Biochemist: The target is ribosomal RNA small subunit methyltransferase E, from unclassified Deltaproteobacteria.

Target sequence: MRRFFLEEINESAKKAEVTGEEFIHLKKVLRLGPGDDIAIFNGKGLELTGRIESIGQRSAVISIEGRSGKAVESALDLVLLQGLLKGDRPEFIVQKATELGLTGICFYTTPRTVPRVDGEGAGKKLLRWKKAAIEAAKQCGRTTLPRITLASGLKEAVQGSTAELKLLLWEKEGATSLGERLEGRSPHSAALLVGPEGGLSEDEATLAEGAGFLKAGMGPRILRAETAAVAAAAIVQYAFGGLS

Starting minibinder: QKKDDEDDEEYEEDLEFLEIFGEELMKFMEERGEKVEESGKEEEEVEEFNEAFDEIEDEAEEALENAGENPEETEDEFEDLWDEVEEIFEEFLQ

Folding the sequences together gives this model.
Amino acid sequence: MRRFFLEEINESAKKAEVTGEEFIHLKKVLRLGPGDDIAIFNGKGLELTGRIESIGQRSAVISIEGRSGKAVESALDLVLLQGLLKGDRPEFIVQKATELGLTGICFYTTPRTVPRVDGEGAGKKLLRWKKAAIEAAKQCGRTTLPRITLASGLKEAVQGSTAELKLLLWEKEGATSLGERLEGRSPHSAALLVGPEGGLSEDEATLAEGAGFLKAGMGPRILRAETAAVAAAAIVQYAFGGLS
Amino acid sequence: QKKDDEDDEEYEEDLEFLEIFGEELMKFMEERGEKVEESGKEEEEVEEFNEAFDEIEDEAEEALENAGENPEETEDEFEDLWDEVEEIFEEFLQ
Repeated sequence: MRRFFLEEINESAKKAEVTGEEFIHLKKVLRLGPGDDIAIFNGKGLELTGRIESIGQRSAVISIEGRSGKAVESALDLVLLQGLLKGDRPEFIVQKATELGLTGICFYTTPRTVPRVDGEGAGKKLLRWKKAAIEAAKQCGRTTLPRITLASGLKEAVQGSTAELKLLLWEKEGATSLGERLEGRSPHSAALLVGPEGGLSEDEATLAEGAGFLKAGMGPRILRAETAAVAAAAIVQYAFGGLS
Repeated sequence: QKKDDEDDEEYEEDLEFLEIFGEELMKFMEERGEKVEESGKEEEEVEEFNEAFDEIEDEAEEALENAGENPEETEDEFEDLWDEVEEIFEEFLQ
């Protein structure tokens, strides 16, 4: 059964209308027709099953038949604070964080981030990242989307975190291992801070420590930012969430 | 050819849909192109396929440029181009 995203549906819906990108996917890519069964999720924990009633030129009408979905959400409220990466890597991070069960992703900029990400440019990036999360949720079976935000800088990102356990991935000598930071803890929420390309400066790390973030090491090899983010998220989820 | 506020909104919705349709067509083509590159078929067959796709891309861009004059005609052109992509890809797989 194929899954479609429709943000506006609620538990009382008897019919739904699939439009836009979802409609093109339904009609042209998947070649579905009247009588075919589909699932529709709203990204907020609701998934309904339905049957295609009719297919028009720009929309498909769905008769709702019931509620579906499995309890797949992680018990841990895990947020990734990620230094904004170049190219398509932010979308990769969103995809993998969604699959791993994260509840939020906050990208932040640094003085090294170019071009600027303000106003309309920020809105377009957030939309693109939301689309990446929707696609990942379709594939992995989640019915709740992670919250995706963009902070204007590191200070805003770390000061905005209210997590019980706050971790900063740190590559330099002397960092306590990630495993040791997790031992003996049972948090209901965590924040994971990862730097941009090239990592965080000493001053940036000090700023994060001032907000309660604990340096955590991930072994002797230097990891790319996206590798560190995905690996650390998986380890934290395994320790406290739903991967174990 | 705008008239009043209601016609402007309908016109803008038509253009927004066509932009979505064109983007989805390009994604559909990209996915097929990747499969063609991974197919293991002869370089000449892959090149012929890619040339046909380049022509479709050019036609889609031209149709989108003319969307303001006739959105329905542009939409029909996108439908035809989508069918052509499927046909070319299915023939390549044979």

Structural biologist: Every structure and binding effect here is predicted by computation rather than measured in a laboratory.

Biochemist: The first candidate carries p.Lys35Leu and p.Glu86Asn. What do the old residues touch?

Structural biologist: Binder Lys35, in helix 1, has no lasting target contact, while Glu86, in helix 3, forms a salt bridge with target Arg31. The modelled interaction gets stronger, making this the incumbent. Leu35 stays off the target and Asn86 only grazes Arg31, so the contacts explain neither the gain nor which substitution supplies it.

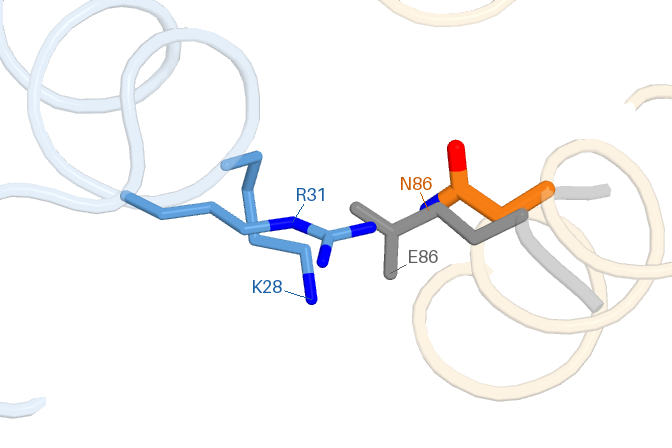
The p.Glu86Asn site with target Lys28 and Arg31, with the old side chain gray, the new one orange and target residues blue. Here and below, any dashes link polar atoms that lie close in one sampled model; a bond that most other predictions lack is treated as absent in the text.

Biochemist: What about p.Asp8Leu with p.Lys27Trp?

Structural biologist: Both binder positions lie in helix 1, without steady target contacts. The candidate ranks lower and is dropped. Neither new residue engages the target, although binder Glu24 gains a salt bridge with target Lys131. Swapping charges for hydrophobic groups may be costly when the target does not bury them.

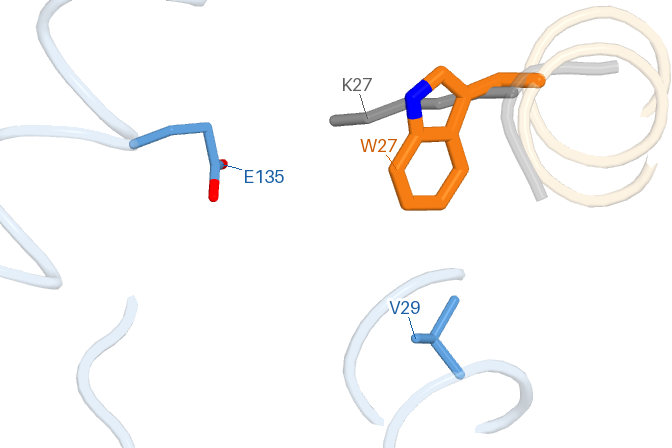
The p.Lys27Trp site with target Val29 and Glu135.

Biochemist: And p.Phe17Leu with p.Glu23Arg?

Structural biologist: In helix 1, binder Phe17 rests against target Phe23, Ile24 and Arg58, and binder Glu23 sits near the like charge of target Glu21. This pair underperforms the incumbent in silico. Leu17 keeps those partners and adds target Gly20, while Arg23 pairs with Glu21. But the binder shifts, its Glu24 leaving target Ile24 and its Glu75 losing a hydrogen bond to target Gln57. A better local charge match may not make up for the altered fit.

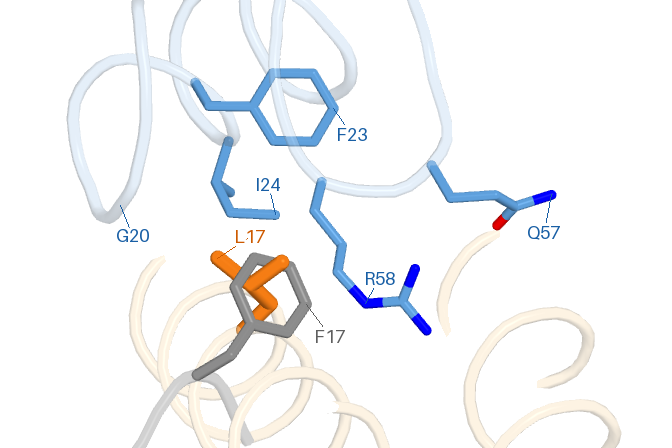
The p.Phe17Leu site with target Gly20, Phe23, Ile24, Gln57 and Arg58.

Biochemist: How do p.Phe21Met and p.Asn86Gln fare?

Structural biologist: Binder Phe21 leans on target Ile24, and Asn86 brushes target Arg31. Together the substitutions are predicted to be harmless but no help, so the incumbent stays. Met21 hardly reaches Ile24, whereas the longer Gln86 lies against Arg31 and hydrogen bonds to the backbone of target Lys28. A loss and a gain may cancel.

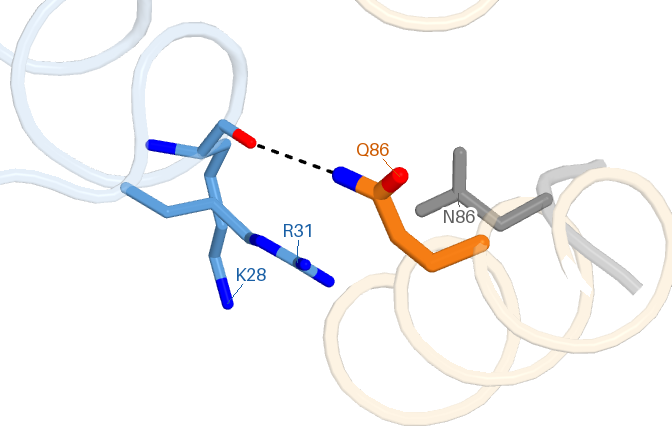
The p.Asn86Gln site with target Lys28 and Arg31.

Biochemist: Next are p.Asp14Glu and p.Lys27Phe.

Structural biologist: Binder Asp14 forms a salt bridge with target Arg58, and binder Lys27 has no regular partner. By the model, this candidate is less likely to bind, and it is set aside. Glu14 keeps the bridge and adds packing against Arg58, while Phe27 finds nothing to touch. An aromatic at 27 again accompanies a decline, but the longer acid could also be responsible.

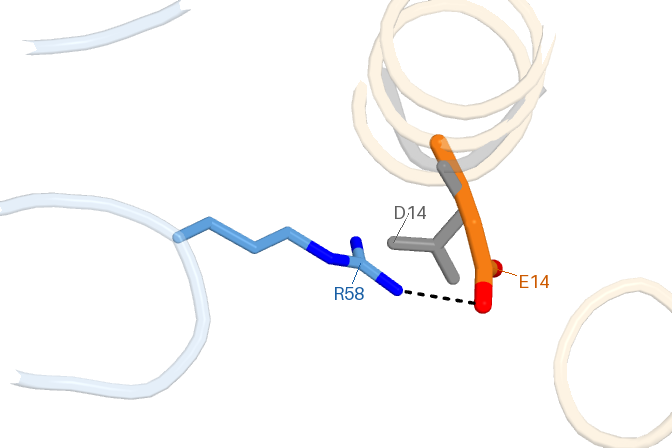
The p.Asp14Glu site with target Arg58.

Biochemist: What happens with p.Phe21Trp and p.Glu24His?

Structural biologist: Both original binder residues contact target Ile24, and Glu24 also lies against target Glu21 despite their shared charge. The candidate ranks far lower and is discarded. No reliable bound arrangement emerges, so there are no new contacts to read. The bulkier rings might crowd the patch around Ile24.

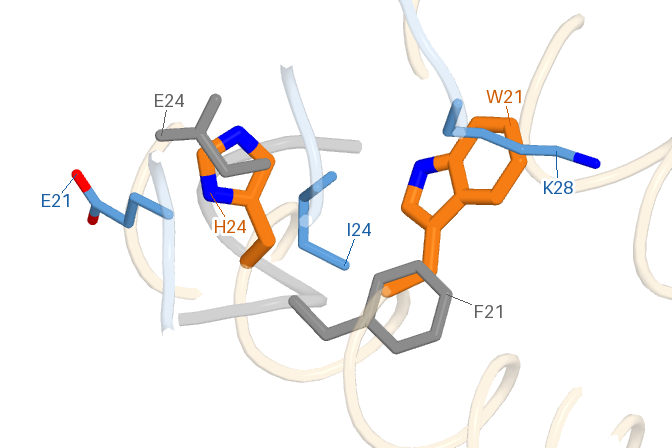
The p.Glu24His and p.Phe21Trp sites with target Glu21, Ile24 and Lys28.

Biochemist: And p.Phe17Met with p.Glu24Phe?

Structural biologist: Binder Phe17 covers target Phe23, Ile24 and Arg58, while binder Glu24 meets target Glu21 and Ile24. The pair is predicted to be very harmful, and the incumbent stands. The model cannot place this binder with confidence. Hydrophobicity alone seems insufficient here, though either substitution could be the cause.

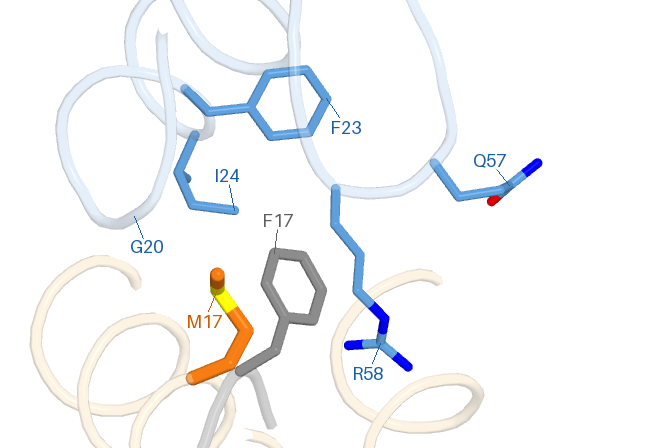
The p.Phe17Met site with target Gly20, Phe23, Ile24, Gln57 and Arg58.

Biochemist: What does p.Glu9Lys do alone?

Structural biologist: Binder Glu9, early in helix 1, makes no consistent target contact. The modelled interaction is essentially unchanged, and the substitution is not kept. Lys9 makes none either, which probably explains why reversing the charge is tolerated.

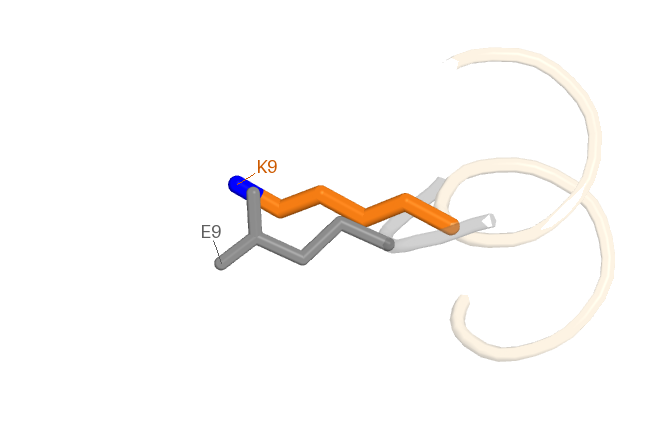
The p.Glu9Lys site, with no target residue close enough to draw.

Biochemist: How about p.Glu24Arg with p.Asn86Asp?

Structural biologist: Binder Glu24 sits against target Glu21 and Ile24, and Asn86 is just within reach of target Arg31. The modelled interaction gets weaker, so neither is adopted. Arg24 keeps the packing without forming a salt bridge to Glu21. Asp86 does bridge to Arg31, and binder Asp83 to target Lys28, but binder Glu75 loses its hydrogen bond to target Gln57. Extra ion pairs apparently do not guarantee a better interface.

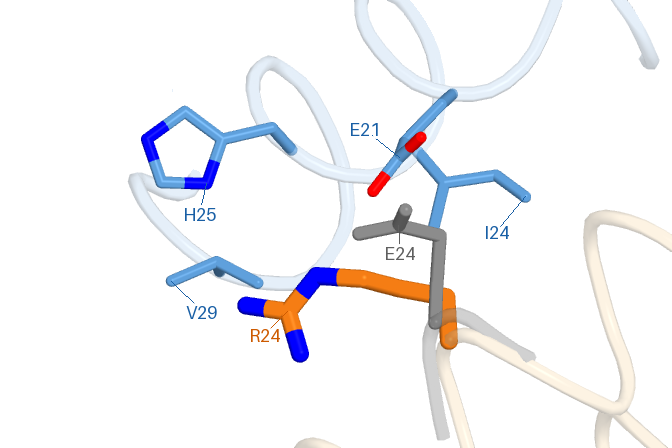
The p.Glu24Arg site with target Glu21, Ile24, His25 and Val29.

Biochemist: Then p.Lys27Arg with p.Glu79Asp?

Structural biologist: Binder Lys27 has no stable contact, while Glu79, in helix 3, pairs with target Lys28. This candidate ranks level with the incumbent, which remains. Arg27 stays unengaged and Asp79 retains the salt bridge, though binder Phe17 loses touch with target Phe23. Preserving both charges probably keeps the effect small.

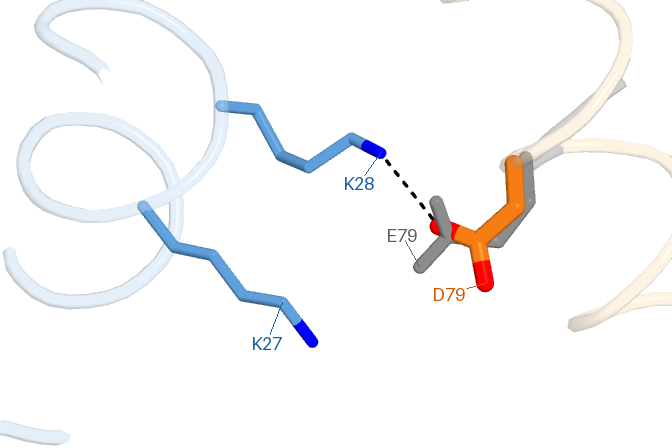
The p.Glu79Asp site with target Lys27 and Lys28.

Biochemist: What about p.Phe17Pro by itself?

Structural biologist: It removes the binder ring lying against target Phe23, Ile24 and Arg58. By the model, the candidate is much less likely to bind, and it goes no further. Its placement on the target is unresolved. Proline offers less packing surface and lacks the backbone amide hydrogen that a helix uses, so it may disturb helix 1 too.

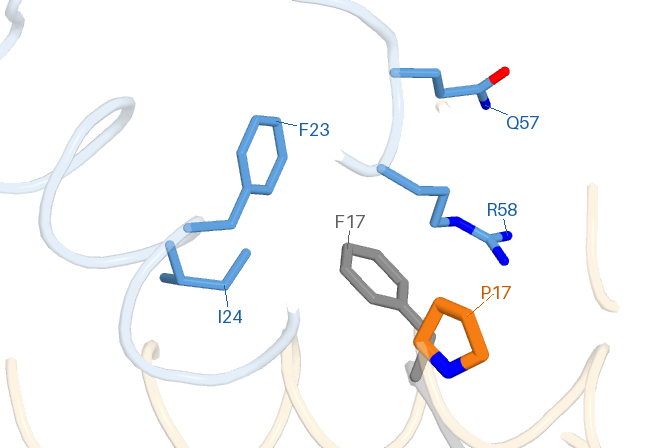
The p.Phe17Pro variant laid onto the earlier design's pose, with target Phe23, Ile24, Gln57 and Arg58.

Biochemist: And p.Lys27Asp?

Structural biologist: Binder Lys27 has no persistent partner on the target. The reversal is predicted to be harmless, with no gain to carry forward. Asp27 has no partner either, suggesting that the sign of the charge matters little here.

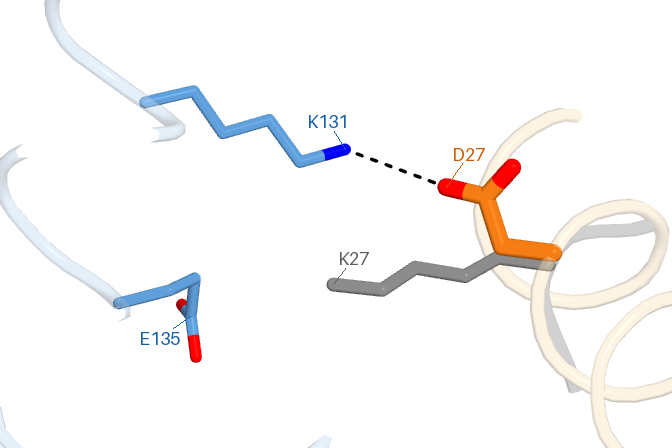
The p.Lys27Asp site with target Lys131 and Glu135.

Biochemist: How does p.Phe17Gln compare?

Structural biologist: It replaces the same binder ring beside target Phe23, Ile24 and Arg58. It underperforms badly in silico and is rejected. No dependable complex is predicted. Glutamine is comfortable in helices, so the likely problem is trading a broad nonpolar surface for a polar amide.

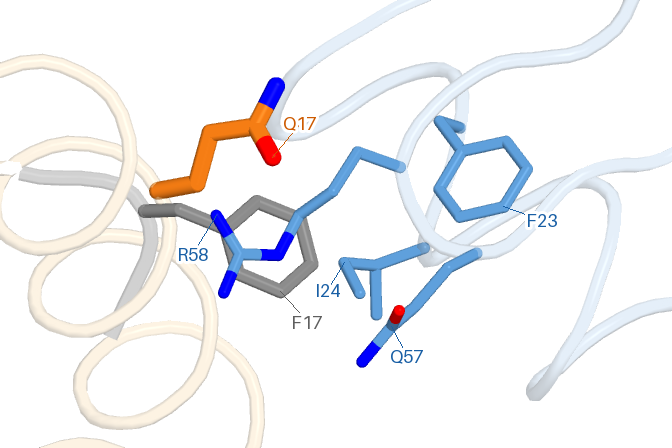
The p.Phe17Gln variant laid onto the earlier design's pose, with target Phe23, Ile24, Gln57 and Arg58.

Biochemist: What of p.Phe17Lys with p.Glu79Lys?

Structural biologist: Binder Phe17 supplies that packing, and Glu79 the salt bridge to target Lys28. The candidate ranks far below the incumbent and is dropped. The model finds no convincing way to seat it. The lysines would put positive charge near target Arg58 and Lys28, so repulsion may compound the loss of the ring.

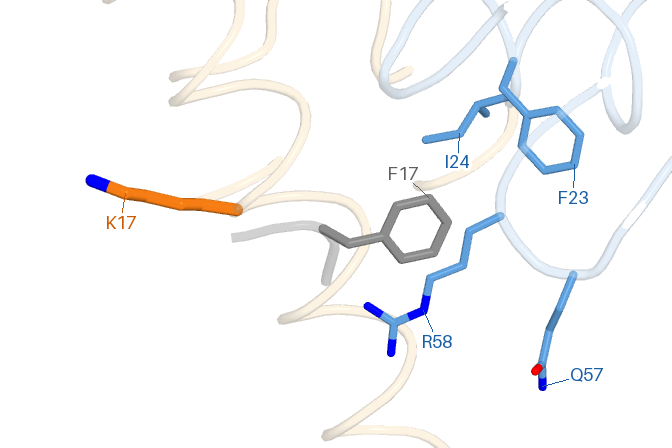
The p.Phe17Lys site with target Phe23, Ile24, Gln57 and Arg58.

Biochemist: And p.Glu24Lys with p.Glu79Asp?

Structural biologist: Binder Glu24 touches target Glu21 and Ile24, and Glu79 bridges to target Lys28. The combination is predicted to be harmful, leaving the incumbent in place. Lys24 keeps its packing and forms a salt bridge with Glu21, and Asp79 holds Lys28. However, binder Phe17 loses target Phe23, and binder Ile20 loses target Gly20. Since Asp79 is tolerated alongside Arg27, suspicion falls on Lys24, which may unsettle the neighboring packing.

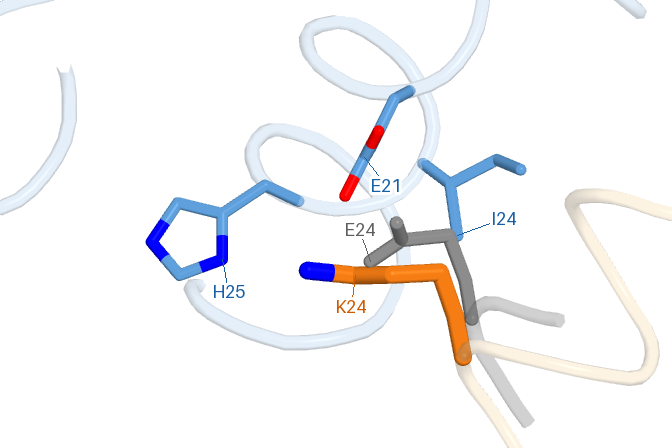
The p.Glu24Lys site with target Glu21, Ile24 and His25.

Biochemist: What comes of p.Phe17Leu with p.Lys27Glu?

Structural biologist: Binder Phe17 contacts target Phe23, Ile24 and Arg58, whereas binder Lys27 holds on to nothing. The modelled interaction gets much weaker, and the pair is discarded. Leu17 touches target Gly20, Ile24 and Arg58 but not Phe23, and Glu27 stays free. The binder shifts again, with its Glu24 leaving Ile24 and its Glu75 leaving target Gln57. Both leucine candidates move, suggesting that the ring helps set the binder's position.

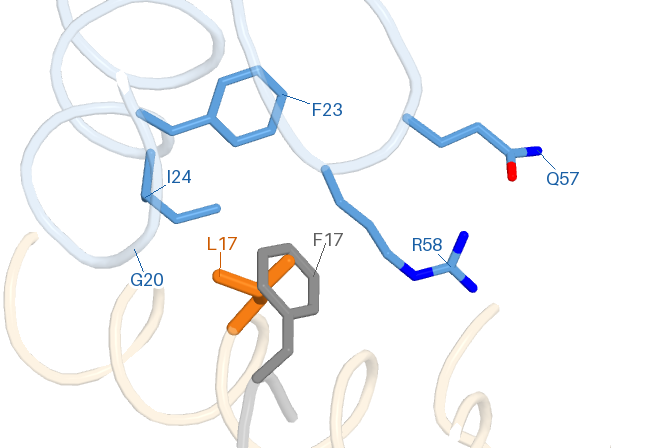
The p.Phe17Leu site with target Gly20, Phe23, Ile24, Gln57 and Arg58.

Biochemist: How about p.Glu72Lys with p.Trp82Phe?

Structural biologist: In helix 3, binder Glu72 has no steady contact, while Trp82 nestles against target Ile24, Lys28 and Val29. This candidate outperforms the incumbent in silico and replaces it. Phe82 keeps the same partners, binder Asp83 gains a salt bridge with Lys28, and Asn86 hydrogen bonds to the Lys28 backbone. Against that, Lys72 sits near the like charge of target Arg58, and binder Phe17 loses target Phe23. The smaller ring may let helix 3 settle better, but neither substitution appears alone.

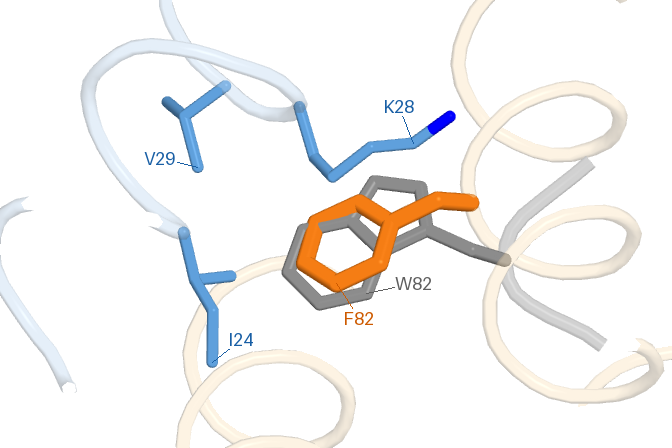
The p.Trp82Phe site with target Ile24, Lys28 and Val29.

Biochemist: And p.Glu90Asp?

Structural biologist: Binder Glu90, late in helix 3, forms a salt bridge with target Arg31. The substitution is predicted to be helpful, and this becomes the incumbent. Asp90 keeps the bridge, while binder Phe21 gives up a contact with target Lys28. A shorter acid may hold Arg31 with less flexibility to lose, though the contacts alone do not explain the gain.

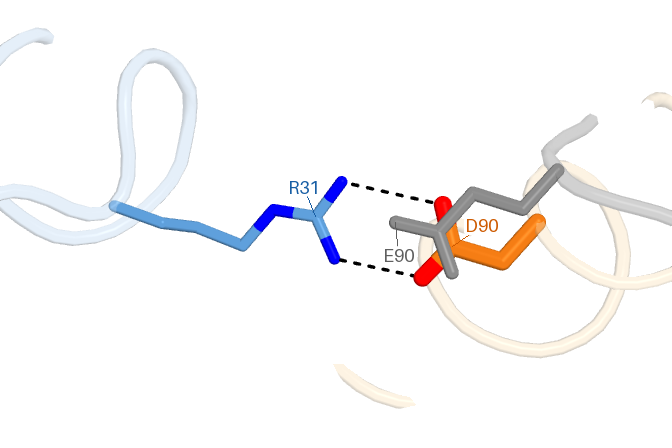
The p.Glu90Asp site with target Arg31.

Biochemist: Which design is best overall?

Structural biologist: That last one, carrying p.Lys35Leu, p.Glu72Lys, p.Trp82Phe, p.Glu86Asn and p.Glu90Asp. It ranks far higher than the start, with a confidently predicted interface.

Final sequence: QKKDDEDDEEYEEDLEFLEIFGEELMKFMEERGELVEESGKEEEEVEEFNEAFDEIEDEAEEALENAGENPKETEDEFEDLFDEVNEIFDEFLQ

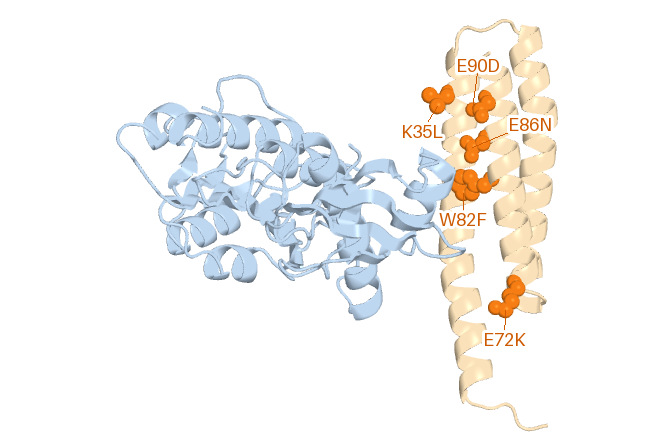
The whole final complex, with the target pale blue, the binder pale orange and side chains that differ from the start as orange spheres.

Biochemist: So what does this target want from a binder?

Structural biologist: The predictions favor nonpolar packing around target Ile24 and Val29, bordered by acids facing the target's basic residues. Binder Phe17, Phe21 and Phe82 gather on Ile24, Phe28 and Phe82 meet Val29, and Ile20 covers target Gly20 and Glu21. Phenylalanine at 17 has the clearest support, since every candidate replacing it ranks lower. At 82, phenylalanine appears to be large enough.

At the edges, binder Asp14 and Glu75 pair with target Arg58, Glu79 with target Lys27 and Lys28, Asp83 with Lys28, and Asp90 with target Arg31. The model prefers aspartate to glutamate at 90 and accepts a neutral amide at 86, which can hydrogen bond to the Lys28 backbone.

The predictions argue against proline or polar residues at binder position 17. With less certainty, because those substitutions come in pairs, they also disfavor aromatics at binder position 27, lysine at 79, and replacing binder Glu23 or Glu24. Those acids look mismatched beside target Glu21, yet every candidate that reverses either charge underperforms in silico, even when a salt bridge forms.